# A nanobody against 3-dehydroquinate dehydratase

A protein surface that mixes greasy and polar groups poses a problem of compromise. A binder must cover exposed hydrocarbon closely, yet any amide or charge that it takes out of water needs a new partner. The site considered here, on the 3-dehydroquinate dehydratase of Actinomycetes, is such a surface, built from helices and the loops between them.

Target sequence: MVLSGPNLNFLGRREPGLYGDVTLDQIGERVATEATRLGMTADFRQSNSESELVDAAQEAMSAFDAVIINPAGLSFTSIPLRDALAMLPVPVIEVHITNIMARPAEYLHHSHISPIATAVIMGAGAHGYELALQQAAHLAAEKH

The binder is a nanobody of 112 residues with three recognition loops, CDR1, CDR2 and CDR3.

Starting sequence: EVQLVESGGGLVQAGGSLRLSCVASGINSNLDDMAWYRQPPGNERDWVATIFMEYTHYADSVKGRFTVSRDNAKNTLYLQMNSLEPEDTATYYCWDEFLEIWGQGTLVTVSS

Predicted complex (target, then binder):
């Protein structure tokens, strides 16, 4: 399962100078292609709703082999999403398009998701989603 | 084309208050992830406050004194600055996170 948090549906669709020029739909296509190459299937979702993301995370308890999530701004605010992800029996891979640790705003350095994530990938742009898929496939091949 | 225009800066005595405004123009502006930064004279631009959806974040130096808010009907971001100190003297900039654009800035001078 690949989850994208609030406002990510506007990637590449806003004025010039955004988080690169790649749309979320294009990221979804890259994810589907990479998943097929790795012998996996991807369920790619985006929501602006904390409760919908919590529900999707809970669905992964039994229906999915890994969760890849870009929580966006909810990384720094959502205890409910953290707790839902922390209960999962599968790898949780946190993704950020930018290197949030290099940003000047101090709150960006304190993700609630990072302490419970299996891995964190930041600063790789849109490619970070494909890297997270590769890591998910690697973990699946090693153990189960 | 999206533009950010700040206003409300000026000279104020220590302990005083100011309210800054940042008006966003353009059809794609939604103000969901906006911030205030400030650049003190001779220094780097520092983060002040962020509004993300219904959540707010503040630098430690301004917590309890500054309040960020928005009015989506007016496409306007606000910074209410109370209990101003000389250290708050800076040019204040509005920032849109997803558009990665700055306003032109508004100067705030706090005299002792």
């Amino acid at each position: 399962m690949v989850l994208s948090g609030p406002n990510l549906n506007f990637l590449g669709r806003r004025e010039p100078g955004l988080y690169g020029d790649v749309t979320l739909d294009q990221i979804g296509e890259r994810v589907a292609t990479e998943a097929t190459r790795l012998g996996m299937t991807a369920d790619f979702r985006q929501s602006n709703s904390e409760s919908e993301l919590v529900d999707a995370a809970q669905e992964a308890m039994s229906a999915f082999d890994a969760v890849i999530i870009n929580p966006a701004g909810l990384s720094f605010t959502s205890i409910p999403l953290r707790d839902a992800l922390a209960m999962l029996p599968v790898p949780v891979i946190e993704v950020h398009i930018t290197n949030i640790m290099a940003r000047p705003a101090e709150y960006l350095h304190h993700s609630h998701i990072s302490p419970i994530a299996t891995a964190v990938i930041m600063g790789a742009g849109a490619h970070g989603y494909e890297l997270a898929l590769q890591q998910a496939a690697h973990l699946a091949a090693e153990k189960h | 084309e999206v533009q950010l225009v700040e206003s409300g800066g000026g000279l104020v005595q220590a302990g005083g208050s100011l309210r800054l405004s940042c008006v966003a123009s353009g059809i794609n502006s939604n103000l969901d992830d906006m911030a205030w930064y400030r650049q003190p004279p001779g220094n780097e631009r520092d983060w002040v406050a962020t509004i993300f959806m219904e959540y707010t974040h503040y630098a430690d130096s301004v917590k309890g004194r500054f309040t960020v808010s928005r009015d989506n009907a007016k496409n306007t971001l606000y910074l209410q600055m109370n209990s101003l100190e000389p250290e708050d003297t800076a040019t204040y900039y509005c920032w849109d996170e997803f558009l990665e654009i700055w306003g032109q800035g508004t100067l705030v001078t706090v005299s002792s």

Residues are numbered sequentially along each chain, without an antibody numbering scheme. All structures and effects on binding come from computational prediction, not from laboratory measurement. Every substitution is in the binder, and each variant is built on and compared with the baseline, the best design up to that point.

## The CDR3 edge and the CDR2 face

The first variant is F98I, in CDR3, where Phe98 only grazes target Asn7 and Arg14. It merits a look because it is predicted to improve binding. Ile98 packs against target Asn7 and Phe10, which suggests that a compact, branched side chain fits here better than a flat ring. F98I enters the baseline.

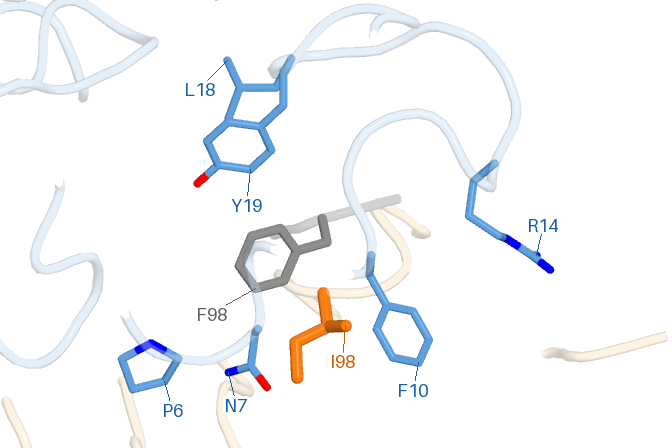
F98I near target Asn7, Phe10 and Arg14, with the old side chain in gray, the new one in orange and target residues in blue. Here and below, any dashes link polar atoms that lie close in one sampled model; some don't hold up in repeat predictions, and the text doesn't count them.

F52S changes a CDR2 ring that rests on target Pro6, Gly73 and Leu74. In this variant, predicted recognition of the target is far poorer. No reliable binding arrangement emerges. Glycine leaves the helix backbone exposed to a flat partner, and serine is probably too small and polar to cover that patch. Phe52 stays.

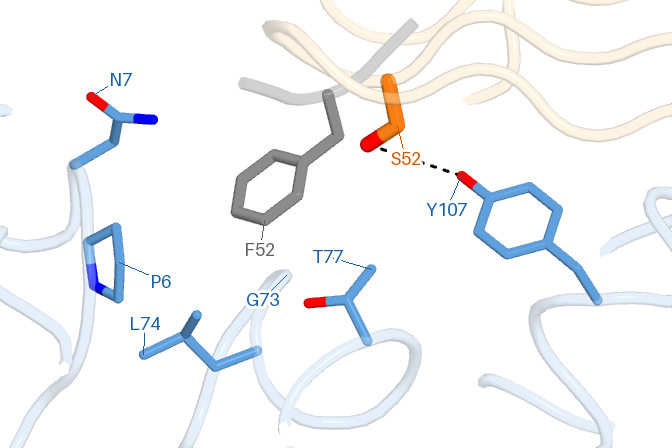
F52S beside target Pro6, Gly73 and Leu74.

The next variant pairs Y55F with I98F. Tyr55 in CDR2 leans on target Thr77, while Ile98 contacts target Asn7 and Phe10. Predicted affinity falls relative to the baseline, and neither substitution is kept. Phe55 still meets Thr77. Phe98 touches Asn7 and Arg14, with a backbone hydrogen bond to the latter, but gives up Phe10, and binder Trp47 loses target Glu106. Undoing the earlier gain at position 98 could account for the decline, so the effect of Y55F remains unknown.

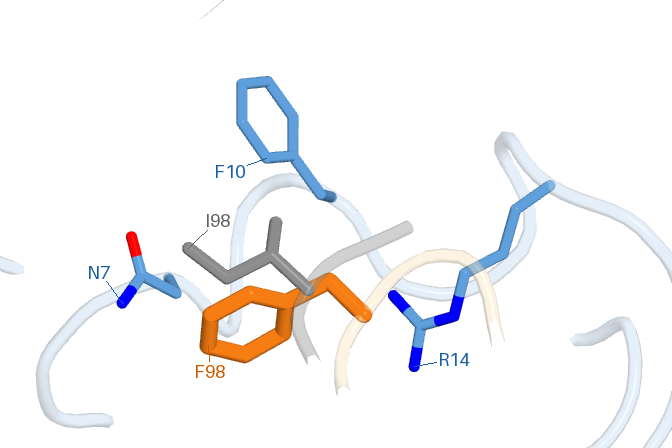
I98F among target Asn7, Phe10 and Arg14.

F52L comes together with E100D. Phe52 covers target Pro6, Gly73 and Leu74, and Glu100 in CDR3 lies against target Gly17 and Tyr19, hydrogen bonding to the backbone of Leu18 and Tyr19. The pair is instructive because it is predicted to impair binding severely. The complex cannot be modelled with confidence, and both are dropped. Leucine lacks the ring's flat face and aspartate has less reach than glutamate, but this variant cannot separate the two effects.

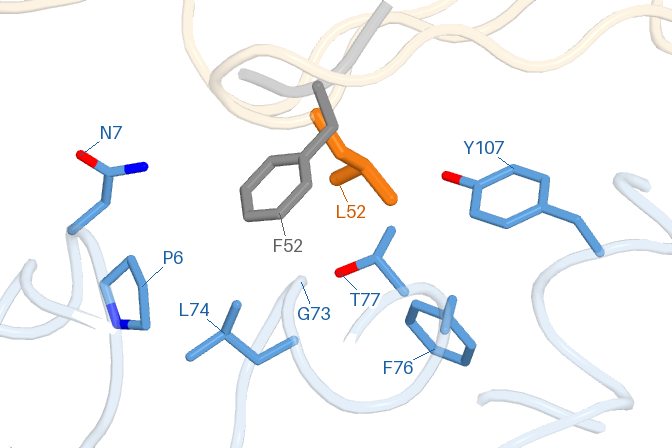
F52L near target Pro6, Gly73, Leu74 and Thr77.

E100D alone shortens the side chain that lies along target Gly17, Leu18 and Tyr19. Predicted recognition is essentially intact. Asp100 retains only the hydrogen bond to the Leu18 backbone, so the other contacts appear to be worth little. This points to F52L as the main liability in the preceding pair, implying that hydrophobicity alone is insufficient at position 52. With no gain, the baseline keeps Glu100.

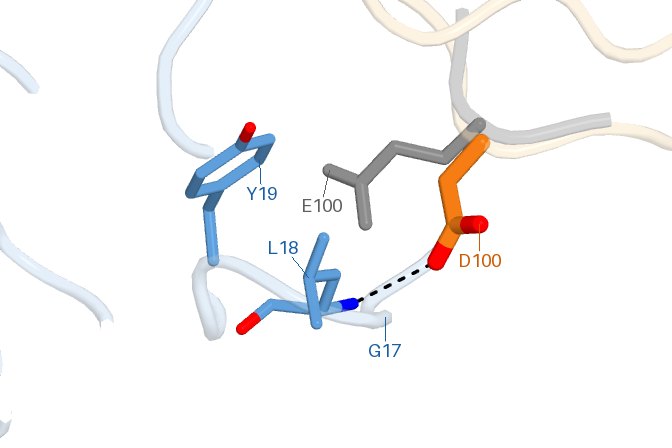
E100D alongside target Gly17, Leu18 and Tyr19.

H57D and I98D introduce carboxylates where His57 in CDR2 contacts target Tyr107 and Ile98 contacts target Asn7 and Phe10. Predicted affinity falls steeply, and no dependable pose is found. Pressing a charge against an aromatic surface costs hydration with little return, which could be the trouble at either position or both. The baseline is unchanged.

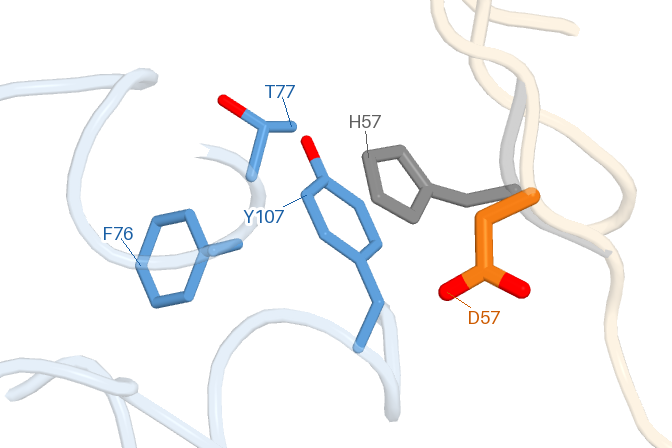
H57D near target Phe76, Thr77 and Tyr107, with the variant laid onto the earlier design's pose.

## Around target Pro6 and the Gly73 helix

M53R replaces a CDR2 methionine that merely brushes target Leu74. It deserves attention because it is predicted to strengthen binding. Arg53 packs on target Pro6 and hydrogen bonds to the backbone of target Asn48, a natural use for a long hydrocarbon stem with a hydrogen-donating tip. Binder Asp32 also gains a hydrogen bond to target Asn7, and Phe52 reaches target Thr77. These additions seem to outweigh the contacts that binder Glu97 and Glu100 lose with target Tyr19. M53R is carried forward.

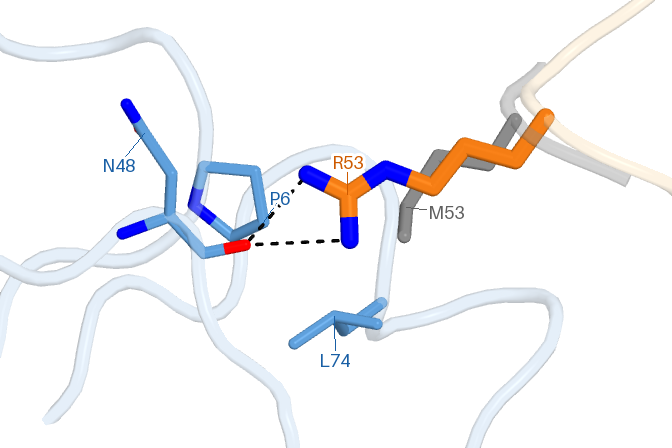
M53R with target Pro6, Asn48 and Leu74.

R53F puts a ring in place of the arginine that spans target Pro6 and Asn48. In this variant, modelled recognition is poorer. Phe53 still packs on Pro6 but cannot donate a hydrogen bond to Asn48. The links from binder Asp32 to target Asn7 and from binder Trp47 to target Glu106 also go, although the Tyr19 contacts return. Covering Pro6 thus seems to be only part of the arginine's contribution, and Arg53 stays.

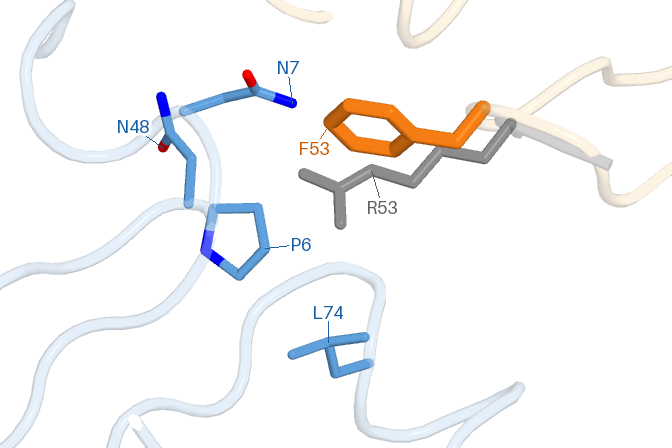
R53F near target Pro6, Asn7 and Asn48.

D33W is combined with Y55H. Asp33 in CDR1 scarcely reaches target Tyr107, and Tyr55 rests on target Thr77. Predicted affinity rises, and both substitutions join the baseline. Trp33 lies against target Ala72, Gly73 and Phe76 and hydrogen bonds to Tyr107, while His55 preserves the Thr77 contact. Binder Leu99 and Glu100 pick up contacts with target Arg14, though binder Glu1 comes near the like charge of target Glu15. An indole, with its broad face and single NH, suits a nonpolar patch bordered by a hydroxyl. That makes it a plausible source of the gain, but neither substitution is tested alone.

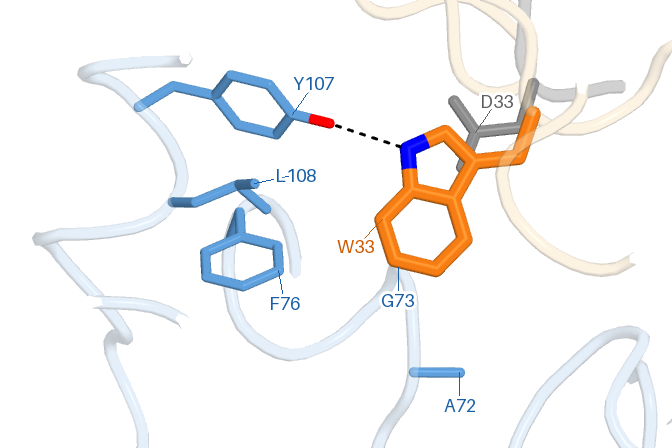
D33W among target Ala72, Gly73, Phe76 and Tyr107.

## CDR1 and target Asn7

N30F and D32V alter two CDR1 residues that both hydrogen bond to target Asn7, with Asp32 also packing against it. This variant is worth examining because it is predicted to weaken binding drastically. It yields no trustworthy complex and is set aside. Neither new side chain can hydrogen bond, so the target amide probably loses its partners, though the cost cannot be divided between the two positions.

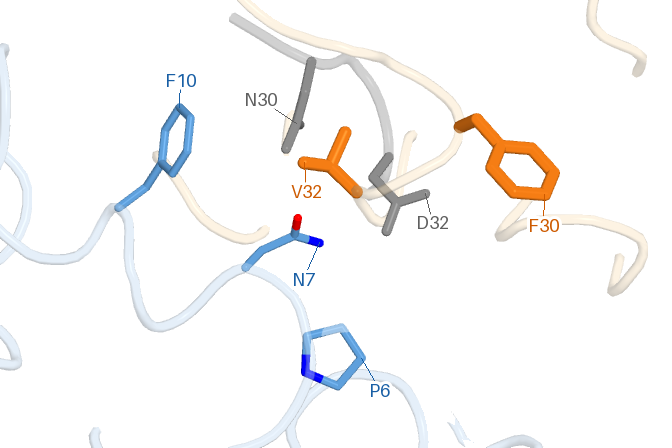
D32V and N30F near target Pro6, Asn7 and Phe10.

D32Q exchanges the aspartate bonded to target Asn7 for a longer, neutral amide. Predicted recognition is poorer. Gln32 makes only glancing contact with Asn7, while binder Phe52 loses target Thr77 and Arg53 loses target Pro6. Glutamine can form hydrogen bonds, so the position seems to need aspartate's short reach, its charge, or both. Asp32 is retained.

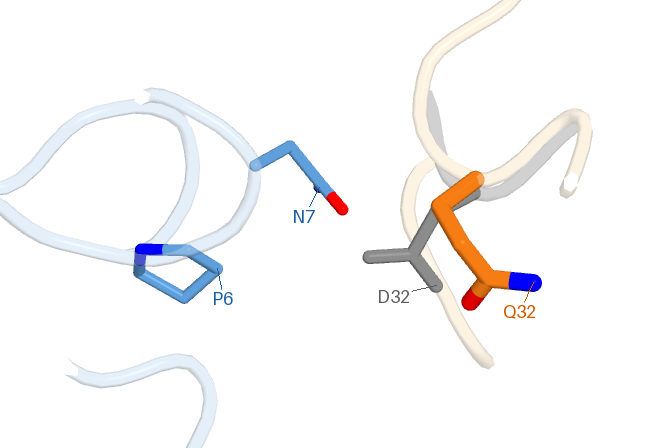
D32Q beside target Pro6 and Asn7.

D32Y arrives with T50S, changing both that partner of target Asn7 and a CDR2 threonine that touches target Tyr107. Computed affinity drops far below the baseline, and neither is adopted. Tyr32 packs on Asn7 without a hydrogen bond, and Ser50 still touches Tyr107. Binder Leu99 gains target Phe10, but Arg53 loses target Pro6. The missing bond fits the other results at position 32, although a cost from T50S cannot be excluded.

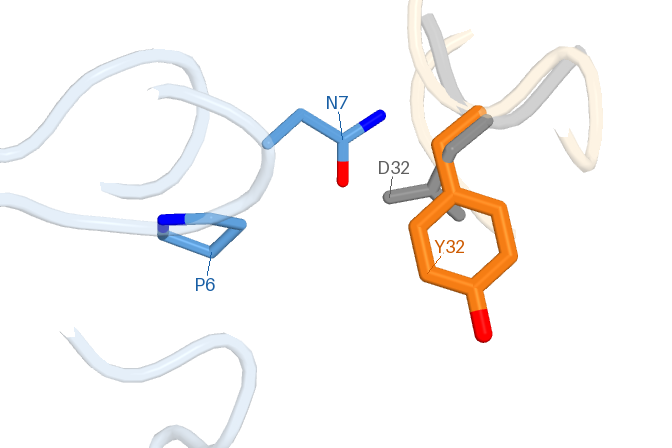
D32Y beside target Pro6 and Asn7.

## CDR2 and CDR3 across the site

H57F replaces the imidazole resting on target Tyr107 with a benzene ring. It repays a look because it is expected to improve binding. Phe57 keeps Tyr107 and adds target Thr77. A slightly larger, less polar ring probably covers this surface at a lower cost in lost hydration, which also fits the poor prediction for the pair containing H57D. The baseline takes up H57F.

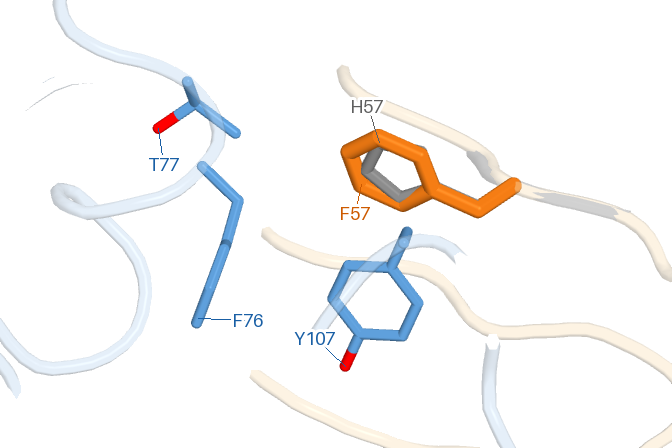
H57F near target Phe76, Thr77 and Tyr107.

R53K is paired with E97G. Arg53 contacts target Pro6 and the Asn48 backbone, and Glu97 in CDR3 forms a salt bridge with target Arg103. In this variant, predicted recognition is much poorer, and the binder shifts on the target. Lys53 keeps Pro6 but misses Asn48, while Gly97 has no salt bridge and hardly touches target Tyr19. Binder Asp32 leaves target Asn7 and Trp33 leaves target Ala72, despite new contacts from Phe57 and Glu100. Two polar anchors vanish together, so either loss may be responsible. The baseline keeps both original residues.

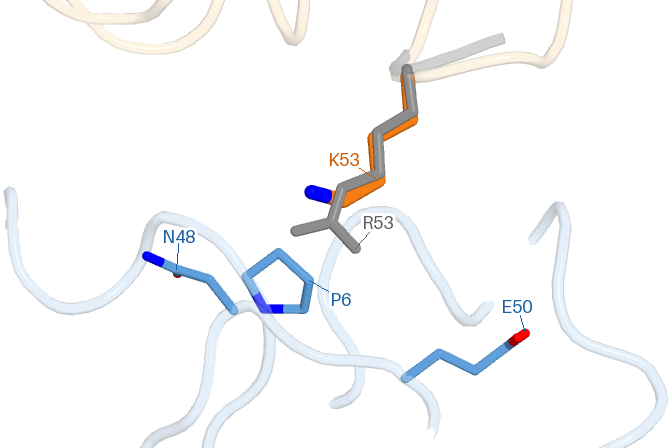
R53K near target Pro6, Asn48 and Glu50.

R53L and W95Q replace the arginine on target Pro6 and Asn48 and a CDR3 tryptophan that just reaches target Arg103. Predicted affinity falls, and the pair is discarded. Neither new residue holds a steady target contact. Gains elsewhere, including hydrogen bonds from binder Asn30 to target Asn7 and from Glu97 to target Tyr19, do not compensate. Loss of the Asn48 bond is again a likely cause, though W95Q may contribute.

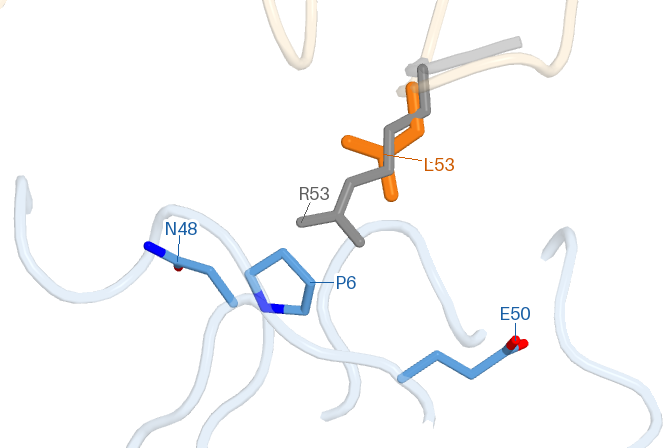
R53L near target Pro6, Asn48 and Glu50.

L99I moves the branch point of a CDR3 side chain that packs on target Phe10, in a residue whose backbone hydrogen bonds to target Arg14. It is of interest because it is predicted to leave binding about the same. Ile99 packs on Arg14 instead, and the backbone bonds from binder positions 99 and 100 to Arg14 disappear. The contacts do not explain why this costs so little. Leu99 remains.

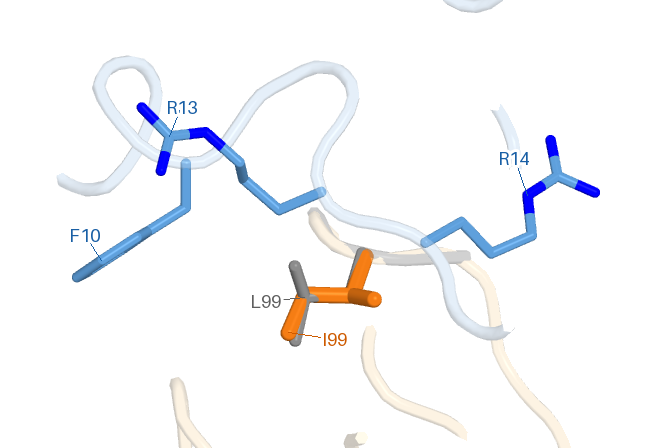
L99I near target Phe10, Arg13 and Arg14.

F52S is now made on the current baseline, where Phe52 covers target Pro6, Gly73, Leu74 and Thr77. Predicted recognition is again far poorer. Ser52 has no stable contact and the binder shifts, separating Asp32 from target Asn7. Binder Trp33 trades target Ala72 for packing on Thr77 and Tyr107, and Glu97 bonds to target Tyr19. Even with the added aromatic residues nearby, Phe52 appears necessary to seat the interface, and it is kept.

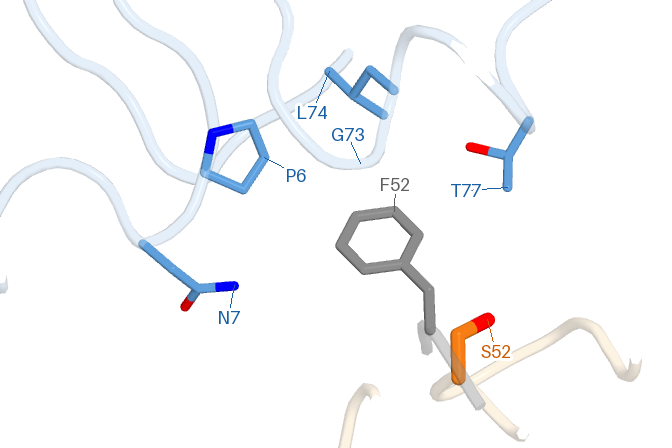
F52S among target Pro6, Gly73, Leu74 and Thr77.

## The assembled interface

The best design carries D33W, M53R, Y55H, H57F and F98I. Its interface is modelled with confidence, and it is predicted to bind far better than the starting nanobody.

Final sequence: EVQLVESGGGLVQAGGSLRLSCVASGINSNLDWMAWYRQPPGNERDWVATIFREHTFYADSVKGRFTVSRDNAKNTLYLQMNSLEPEDTATYYCWDEILEIWGQGTLVTVSS

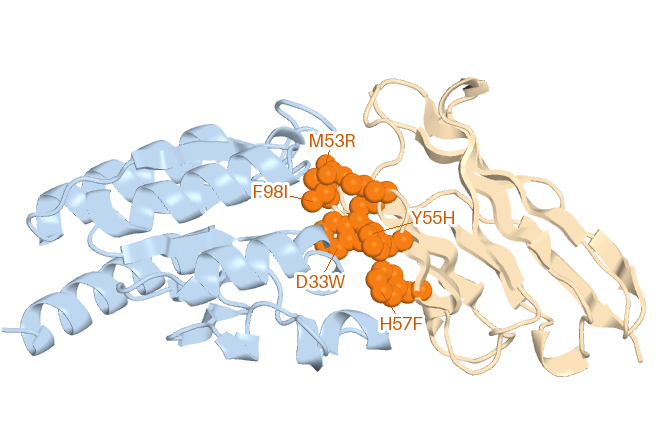
The whole final complex, with the target in pale blue, the binder in pale orange and the side chains that differ from the start as orange spheres.

The predictions favor an aromatic center. Binder Phe52 covers target Pro6, Gly73, Leu74 and Thr77, and Phe57 spans target Thr77 and Tyr107. Trp33 fills the space by target Ala72, Gly73 and Phe76, although its benefit is seen only together with His55. Toward the edge, branched Ile98 suits target Asn7 and Phe10.

Around this center, the predictions favor polar groups of the right reach: binder Asp32 for target Asn7, and Arg53 for the backbone of target Asn48. The salt bridge from binder Glu97 to target Arg103 is sensible to preserve, though it is never tested in isolation. Binder positions 99 and 100 tolerate the conservative substitutions tried.

The predictions argue against a small or aliphatic residue at binder position 52, and against replacements at 32 or 53 that forfeit their hydrogen bonds. They also disfavor placing carboxylates at 57 and 98 together, where the target presents aromatic rings.